The target was holo-ACP synthase from Buchnera aphidicola.

Target sequence: MCIFGIGIDIVEIKRIRKIAFRLGDKLALRILSEAEQKEFLFQKNKISFLAKYFSIKEAASKALGMGIQKKISFKNFQIEKDSLGKPKLNLFKEAKKIALLNKIKFIHVSFTDEKSYVSAIVIMEK

Starting nanobody (both chains numbered sequentially): QVQLVESGGGSVQAGGSLRLSCAASGQTSLIFIMGWFRQAPGKEREGVAALFKNSGKAYYADSVKGRFTVSLDNAKNTVYLQMNSLKPEDTALYYCAAASWVLDSSGEWLLYQYWGQGTQVTVSA

Folding the sequences together gives this model.
């Protein structure tokens, strides 16, 4: 087994707030899946939640070797939690196709946040 | 500043209906999410229904899906919760909440910055 790709991303939470102010509803609807939007509205009631999910999905797209672009969007990724509360990344659409083509078997996600920043890392293994 | 005032609570028998109202006043043009939460005695507050103000897209807790409907009257700055087929487990203090992008420097990370005082809903068997 070997590492297929690594992605890292850091985002300033104030930047997410500025974009959200300009875009209103559209930012959360663009970044988050429907399940994640429900989680955002009911359980994880913080602006940093948007920054976290943005950063994880950016890191995931970089680990695929692509970055967010017209074929790889935020909707290609959904974040869930395993039985221990650890983030787990599911792939859909073009991102899933790329992962299957490259025989990616394991995806590892970690993040950290501070008052002003969120950082995420995604490692994909074949 | 935004103030939220709930109304429409009361007592009803199981299977009955109630309609809650939450009137918003003040700087309401900056609100982008409105929602309903509830808290039963000795339990944590939980989300019930919420909507994005501009798109009208709405979400519901699984326990109320199909029975409750959230809606918004922008002209009156009022959000409603229509509660049908009420069950005893719906008994709780119901709160209206609103999200705005106007944040102070110390509390800027919370989504819901404005809360009403709550209105009691009691459903008897």
């Amino acid at each position: 087994m070997c590492i297929f790709g690594i992605g890292i991303d850091i985002v300033e939470i104030k930047r997410i707030r500025k974009i959200a102010f300009r875009l209103g509803d559209k930012l959360a609807l663009r970044i988050l899946s429907e399940a994640e939007q429900k989680e955002f509205l009911f359980q994880k009631n913080k602006i940093s939640f948007l920054a976290k999910y943005f950063s994880i999905k950016e890191a995931a797209s970089k680990a695929l070797g692509m970055g967010i672009q017209k074929k790889i969007s935020f909707k290609n990724f959904q974040i869930e939690k395993d039985s221990l509360g650890k983030p787990k990344l599911n792939l859909f659409k073009e991102a899933k196709k790329i992962a299957l083509l490259n025989k990616i078997k394991f995806i590892h996600v970690s993040f950290t946040d501070e008052k002003s920043y969120v950082s995420a890392i995604v490692i994909m293994e074949k | 500043q935004v103030q939220l005032v709930e109304s429409g609570g009361g007592s009803v028998q199981a299977g009955g209906s109630l309609r809650l109202s939450c009137a918003a006043s003040g700087q309401t043009s900056l609100i982008f999410i409105m929602g309903w939460f509830r808290q039963a005695p000795g339990k944590e507050r939980e989300g019930v229904a919420a909507l994005f103000k501009n798109s009208g897209k709405a979400y519901y807790a699984d326990s109320v899906k199909g029975r409750f409907t959230v809606s918004l009257d922008n002209a009156k700055n009022t959000v409603y919760l229509q509660m049908n087929s009420l069950k005893p487990e719906d008994t709780a203090l119901y709160y209206c909440a609103a999200a705005s992008w106007v944040l102070d420097s110390s509390g800027e990370w919370l989504l819901y910055q404005y809360w009403g005082q709550g209105t009691q809903v009691t459903v008897s068997a």

All structures and binding effects were computed rather than measured, and may be mistaken.

## L103R + Y112W

In the binder's CDR3, L103 lay against target R17, while Y112 contacted target L41 and N45 and hydrogen-bonded to the L41 backbone. The predicted effect was strongly negative, and no reliable binding mode emerged. Arginine may have been repelled by R17, and tryptophan lacked the tyrosine hydroxyl, but the replacements were not tested separately.

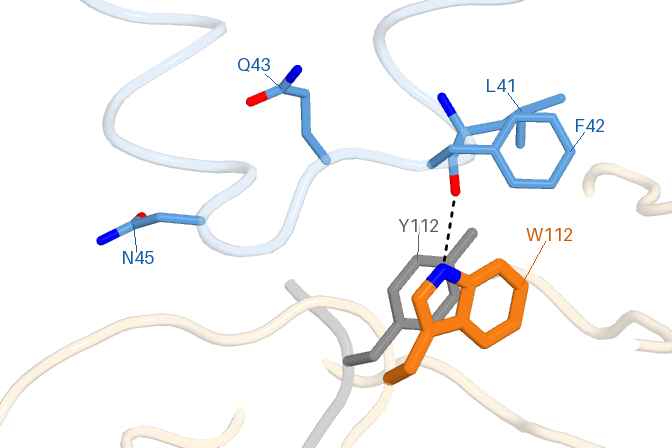
Y112W near target L41, F42, Q43 and N45, with the old side chain in gray, the new in orange and target residues in blue. Dashes in these pictures mark polar contacts in a single prediction; the text goes by what most predictions agree on, which may be fewer bonds.

## S55P + Y59W

The backbone of CDR2 residue S55 hydrogen-bonded to target D25. Binder Y59 lay along target E34, Q37, K38, L41 and F42, hydrogen-bonding to Q37. This variant was predicted to destabilize the complex severely and could not be placed with confidence. Proline has no backbone NH to donate, and tryptophan may have crowded the helix; either could have been responsible.

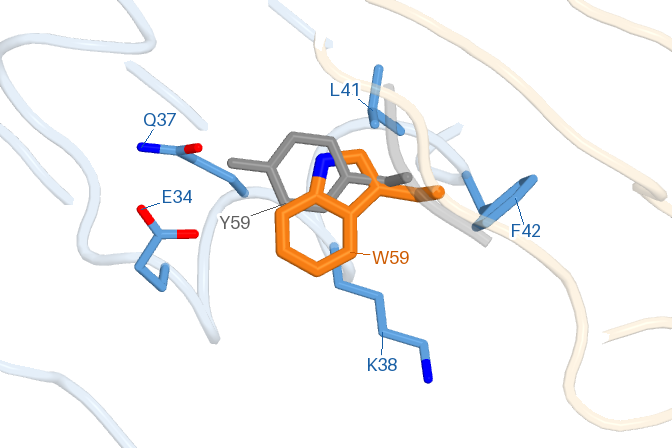
Y59W beside target E34, Q37, K38, L41 and F42.

## W109F + L110N

In CDR3, W109 formed a backbone-to-backbone hydrogen bond with target I47, and L110 only grazed target N45. The predicted effect was neutral, so the starting design remained the baseline. F109 kept the bond and contacted target R17 and I47, while N110 stayed peripheral. Reliance on the backbone probably explained the tolerance at 109.

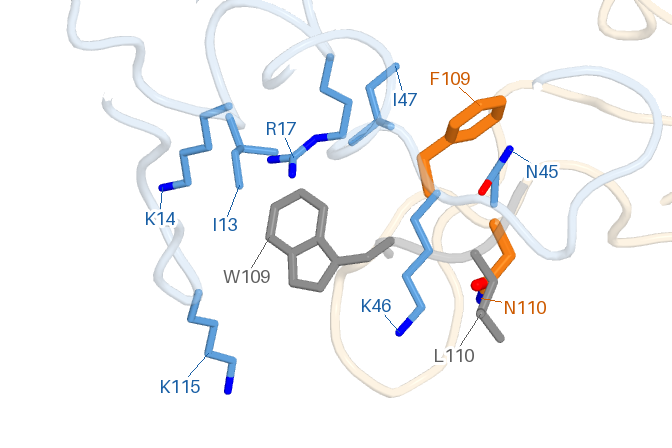
W109F + L110N near target R17, N45, K46 and I47.

## F52Q

CDR2 residue F52 sat against target D25, A28, L29 and L41. Glutamine had a large negative predicted effect, leaving no dependable model of the complex. A flexible, polar amide was probably a poor substitute for a phenyl ring on this mostly hydrophobic patch.

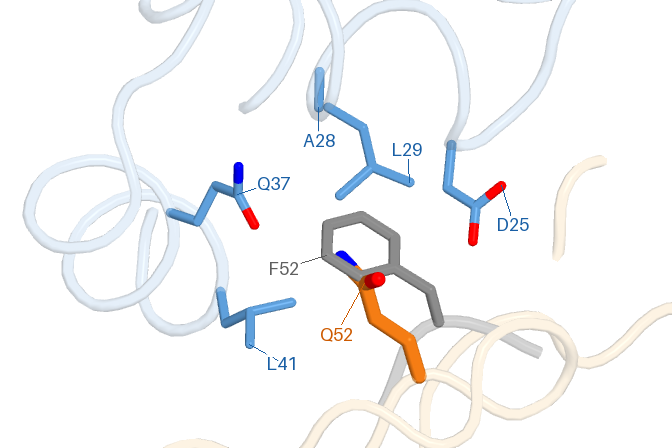
F52Q among target D25, A28, L29, Q37 and L41.

## F52Y

This replacement added a hydroxyl to the same binder ring, between target D25, A28, L29 and L41. It was predicted to destabilize the complex. Y52 hydrogen-bonded to the backbone of target Q37 and reached F40, but no longer touched A28. Elsewhere, binder Y59 lost its packing against target E34 and F42, and binder W109 its bond to target I47. Accommodating the hydroxyl apparently cost more than the new bonds returned.

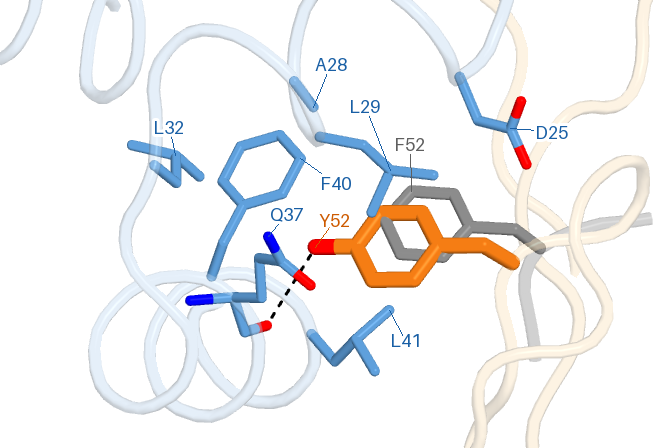
F52Y with target D25, A28, L29, Q37, F40 and L41.

## N54L + E108S

CDR2 residue N54 rested on target D25 and bonded to it through the backbone; CDR3 residue E108 had no persistent target contact. Predicted stability was essentially unchanged, and neither replacement was kept. L54 preserved both interactions with D25, suggesting that the asparagine amide was dispensable, and S108 remained unengaged.

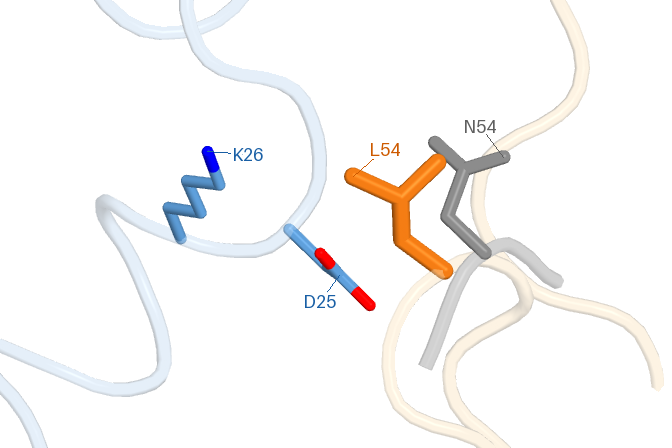
N54L beside target D25 and K26.

## S55H

Binder S55, whose backbone bonded to target D25, was replaced with histidine. The predicted effect was negligible, and serine stayed. H55 retained the bond and added contact with target L29. Unlike proline, histidine has a backbone NH, which may have mattered more than side-chain size.

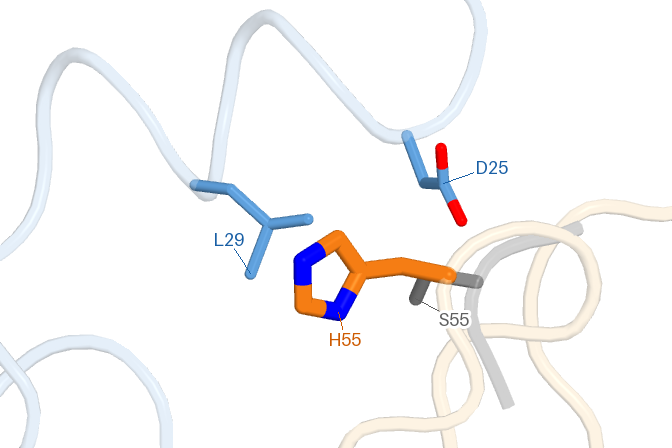
S55H next to target D25 and L29.

## W101F + W109R

In CDR3, W101 contacted target A20, F21 and I47, and W109 paired with the I47 backbone. The pair was predicted to stabilize the complex and became the baseline. F101 stayed on A20 and F21, while R109 kept the backbone bond and also packed against I47. Binder L103 gained contact with target F21, and binder G107 bonded to target S48. Removing two bulky indoles may have let the loop settle closer, although neither replacement could be credited alone.

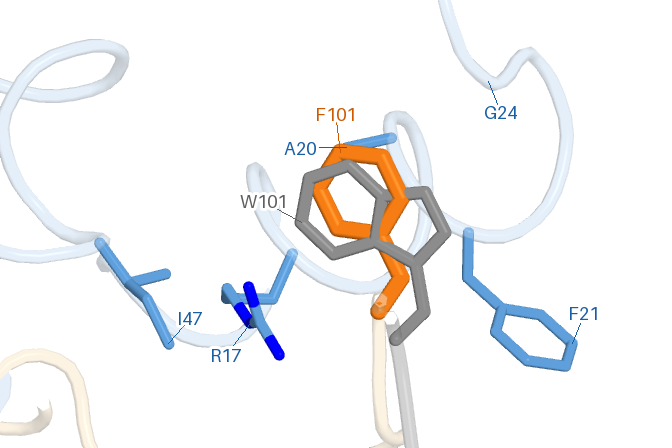
W101F near target R17, A20, F21, G24 and I47.

## F52Y + N54V

In the new baseline, binder F52 touched target Q37 and F40 as well as D25, A28, L29 and L41, and binder N54 still engaged D25. The predicted effect was strongly negative, with no credible pose. Tyrosine had already been unfavorable alone, and β-branched valine may have added strain to the CDR2 turn.

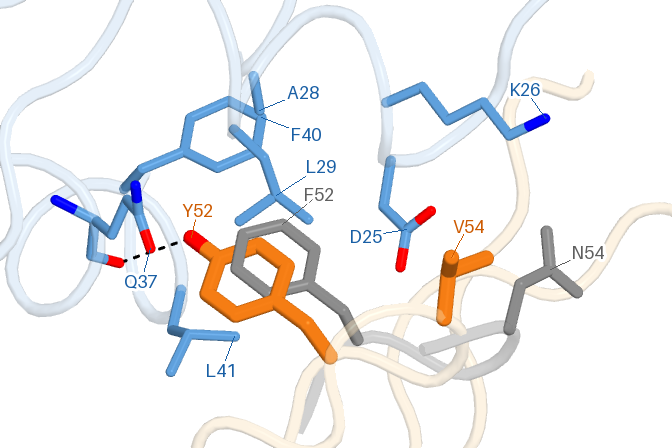
F52Y + N54V around target D25, A28, L29, Q37, F40 and L41.

## F32L

CDR1 residue F32 made only glancing contact with target D25 and F40. Leucine was predicted to destabilize the complex. L32 packed against target G24 and D25, but binder N54 lost its backbone bond to D25, and binder F52 lost contact with target Q37. Leucine's branched shape may have disturbed the seating of neighboring CDR2.

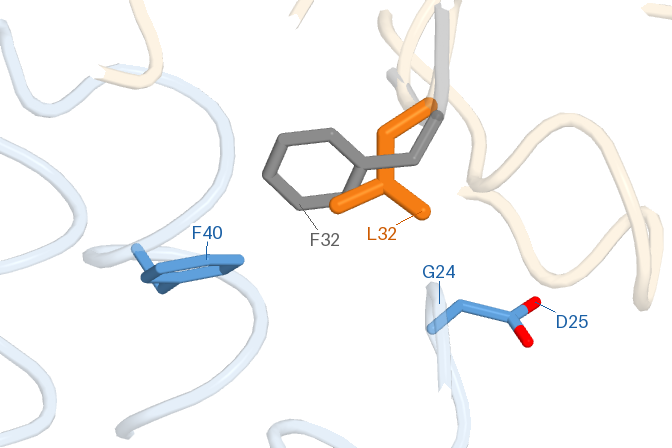
F32L near target G24, D25 and F40.

## G107A

The backbone of CDR3 residue G107 hydrogen-bonded to target S48. Adding a methyl group had a negative predicted effect. A107 made no lasting target contact, and binder R109 lost its backbone bond to target I47. The loop probably needed glycine's small size or conformational freedom to approach this segment.

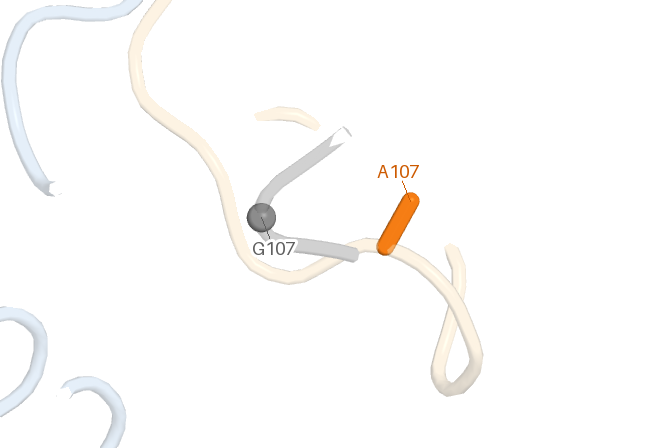
G107A, with the old binder overlaid on the new pose and no target residue close enough to be drawn.

## L111W

CDR3 residue L111 lay against target F40 and formed a backbone-to-backbone bond with target N45. Marked destabilization was predicted. W111 lost both interactions and lay against target K44 instead, while binder L103 lost contact with target F21 and binder G107 its backbone bond to the S48 side chain. The indole was likely too large for the leucine site and displaced the loop.

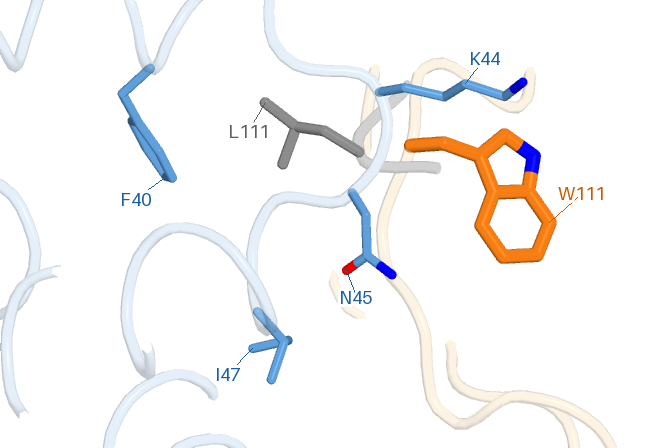
L111W with target F40, K44, N45 and I47.

## Q113N

Q113, late in CDR3, had no consistent contact with the target. The predicted effect of shortening it was positive, and this variant became the baseline, carrying W101F + W109R forward. N113 hydrogen-bonded to the backbone of target K44, and the pose shifted. Binder F32, I33 and framework F37 gained contact with target F40, K46 and F42, respectively, while some CDR2 packing along the E34–F42 helix was lost. The shorter amide may have anchored a better-fitting orientation.

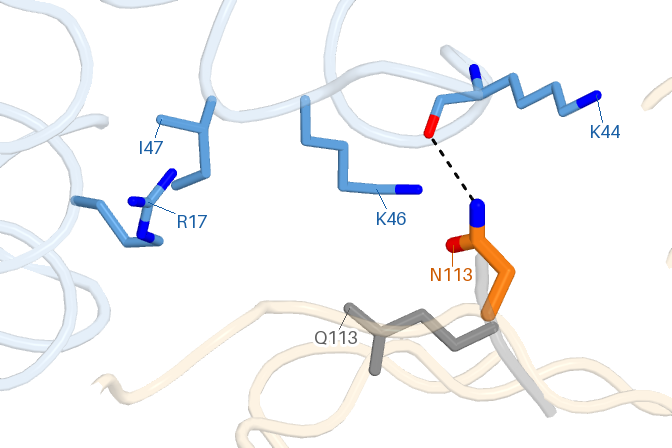
Q113N near target R17, K44, K46 and I47.

## A50W + Y59E

In CDR2, A50 sat against target L41 and F42. Binder Y59 now hydrogen-bonded to target E34 and Q37 and also lay along K38 and L41. These replacements were predicted to destabilize the complex greatly, and no trustworthy pose was found. Tryptophan may not have fitted the alanine's space, while glutamate removed an aromatic surface and would have brought negative charge near E34. Their separate contributions were unresolved.

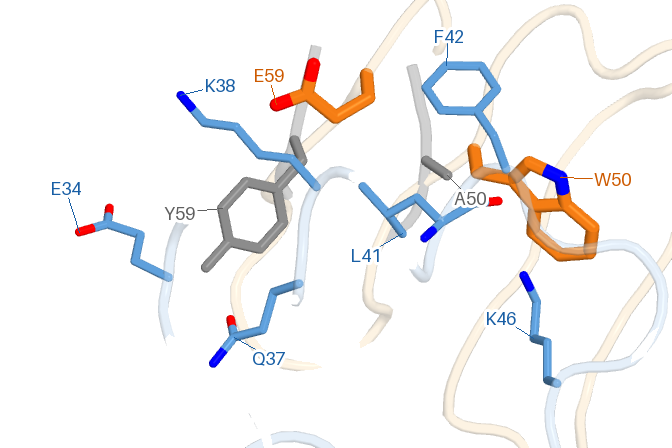
A50W + Y59E facing target E34, Q37, K38, L41, F42 and K46.

## F101W

Binder F101, lying on target A20 and F21, was reverted to tryptophan. Little change in stability was predicted, and phenylalanine was retained. W101 kept those contacts and reached target R17, while binder N54 lost its hold on target D25. Either ring apparently suited this patch. That hinted that W109R had driven the earlier predicted gain, though the pose had since changed.

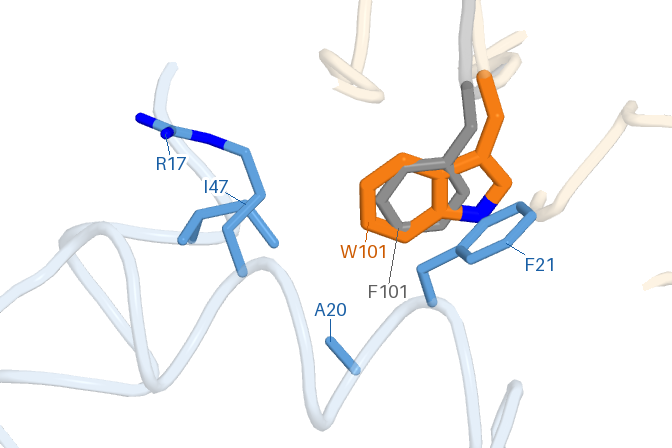
F101W against target R17, A20, F21 and I47.

## F32R

In the shifted pose, binder F32 contacted target G24 and F40. Arginine had no appreciable predicted effect and was not adopted. R32 stayed against G24 and hydrogen-bonded to the backbone of target F21, perhaps offsetting the lost F40 contact. An aromatic ring was thus not essential here, although leucine had been unfavorable in the earlier pose.

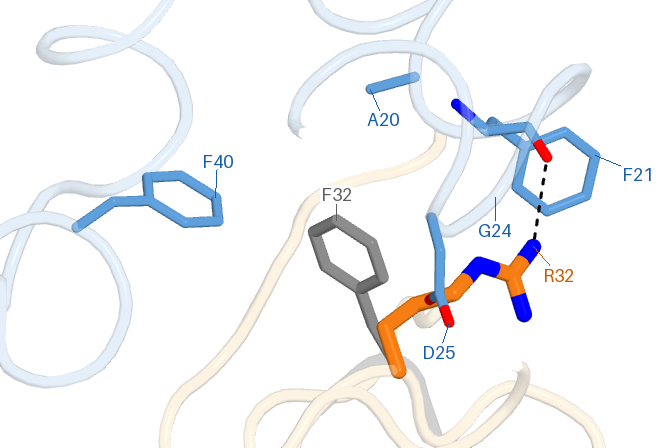
F32R near target A20, F21, G24, D25 and F40.

## N54G + L110V

Binder N54 packed on and backbone-bonded to target D25, and binder L110 now rested against target R17. With both side chains reduced, the predicted effect was neutral and the baseline stood. G54 and V110 only brushed their former partners, while binder F32 gained contact with D25. The lost interactions were probably minor or compensated.

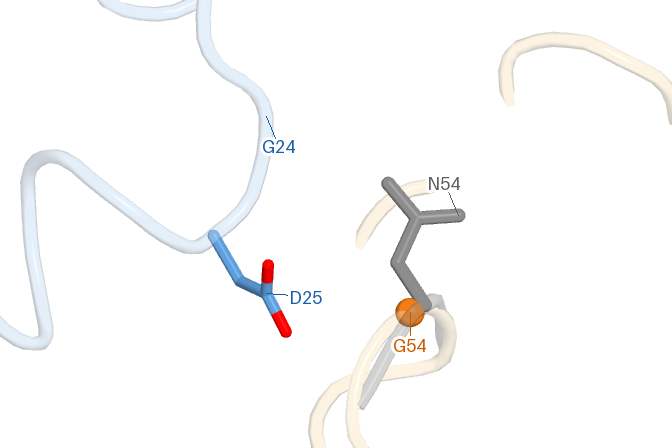
N54G beside target G24 and D25.

## L51M + L110M

CDR2 residue L51 scarcely reached target L41, whereas CDR3 residue L110 lay against target R17. The variant was predicted neither to stabilize nor to destabilize the complex and was set aside. M51 remained marginal and M110 kept the R17 contact, as might be expected from exchanging similarly sized nonpolar side chains.

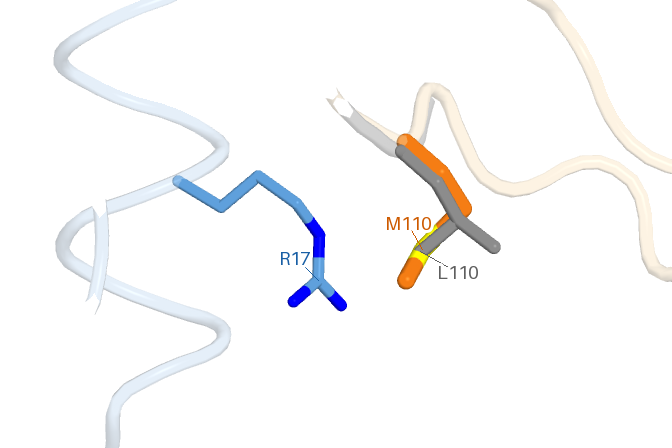
L110M next to target R17.

## Final design

The best design combined W101F + W109R + Q113N. It was predicted to form a much more stable complex than the starting nanobody, with a confidently modelled interface.

Final sequence: QVQLVESGGGSVQAGGSLRLSCAASGQTSLIFIMGWFRQAPGKEREGVAALFKNSGKAYYADSVKGRFTVSLDNAKNTVYLQMNSLKPEDTALYYCAAASFVLDSSGERLLYNYWGQGTQVTVSA

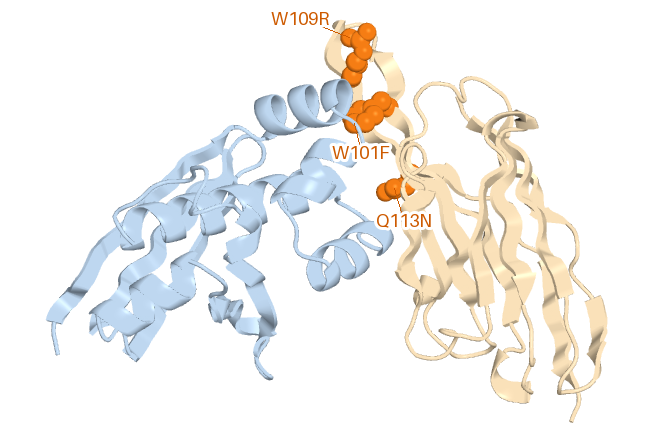
The whole final complex, with the target in pale blue, the binder in pale orange and side chains differing from the start as orange spheres.

## What the predictions favor

The predictions favored nonpolar coverage of target A28, L29, F40, L41 and F42, centered on binder F52 and supported by I33, A50 and F37. Phenylalanine was preferred at 52, where both glutamine and tyrosine were unfavorable. Alongside it, binder Y59 and K57 engaged target E34 and Q37, and binder D62 formed a salt bridge with target K38. Tyrosine at 59 and alanine at 50 appeared worth keeping, though they were changed only in paired replacements. Near target D25, binder positions 54 and 55 accepted varied side chains, but the variants containing V54 or P55 fared badly.

In CDR3, the models favored an aromatic ring at 101 against target A20 and F21, leucine rather than tryptophan at 111, and asparagine at 113 to reach the target K44 backbone. Glycine was preferred at 107, as tested before the pose shifted. In the final pose, binder R109 lay against target F21 and bonded through its backbone to R17, while binder E108 formed salt bridges with target K14 and R17, a role not tested by replacement. Position 110 was permissive.

The main things to avoid were polar groups at 52, added bulk at 107 or 111, leucine at 32, and the combination L103R + Y112W. Extra contacts alone did not improve predicted binding; the favored changes appeared to help the binder's loops fit the target as a whole.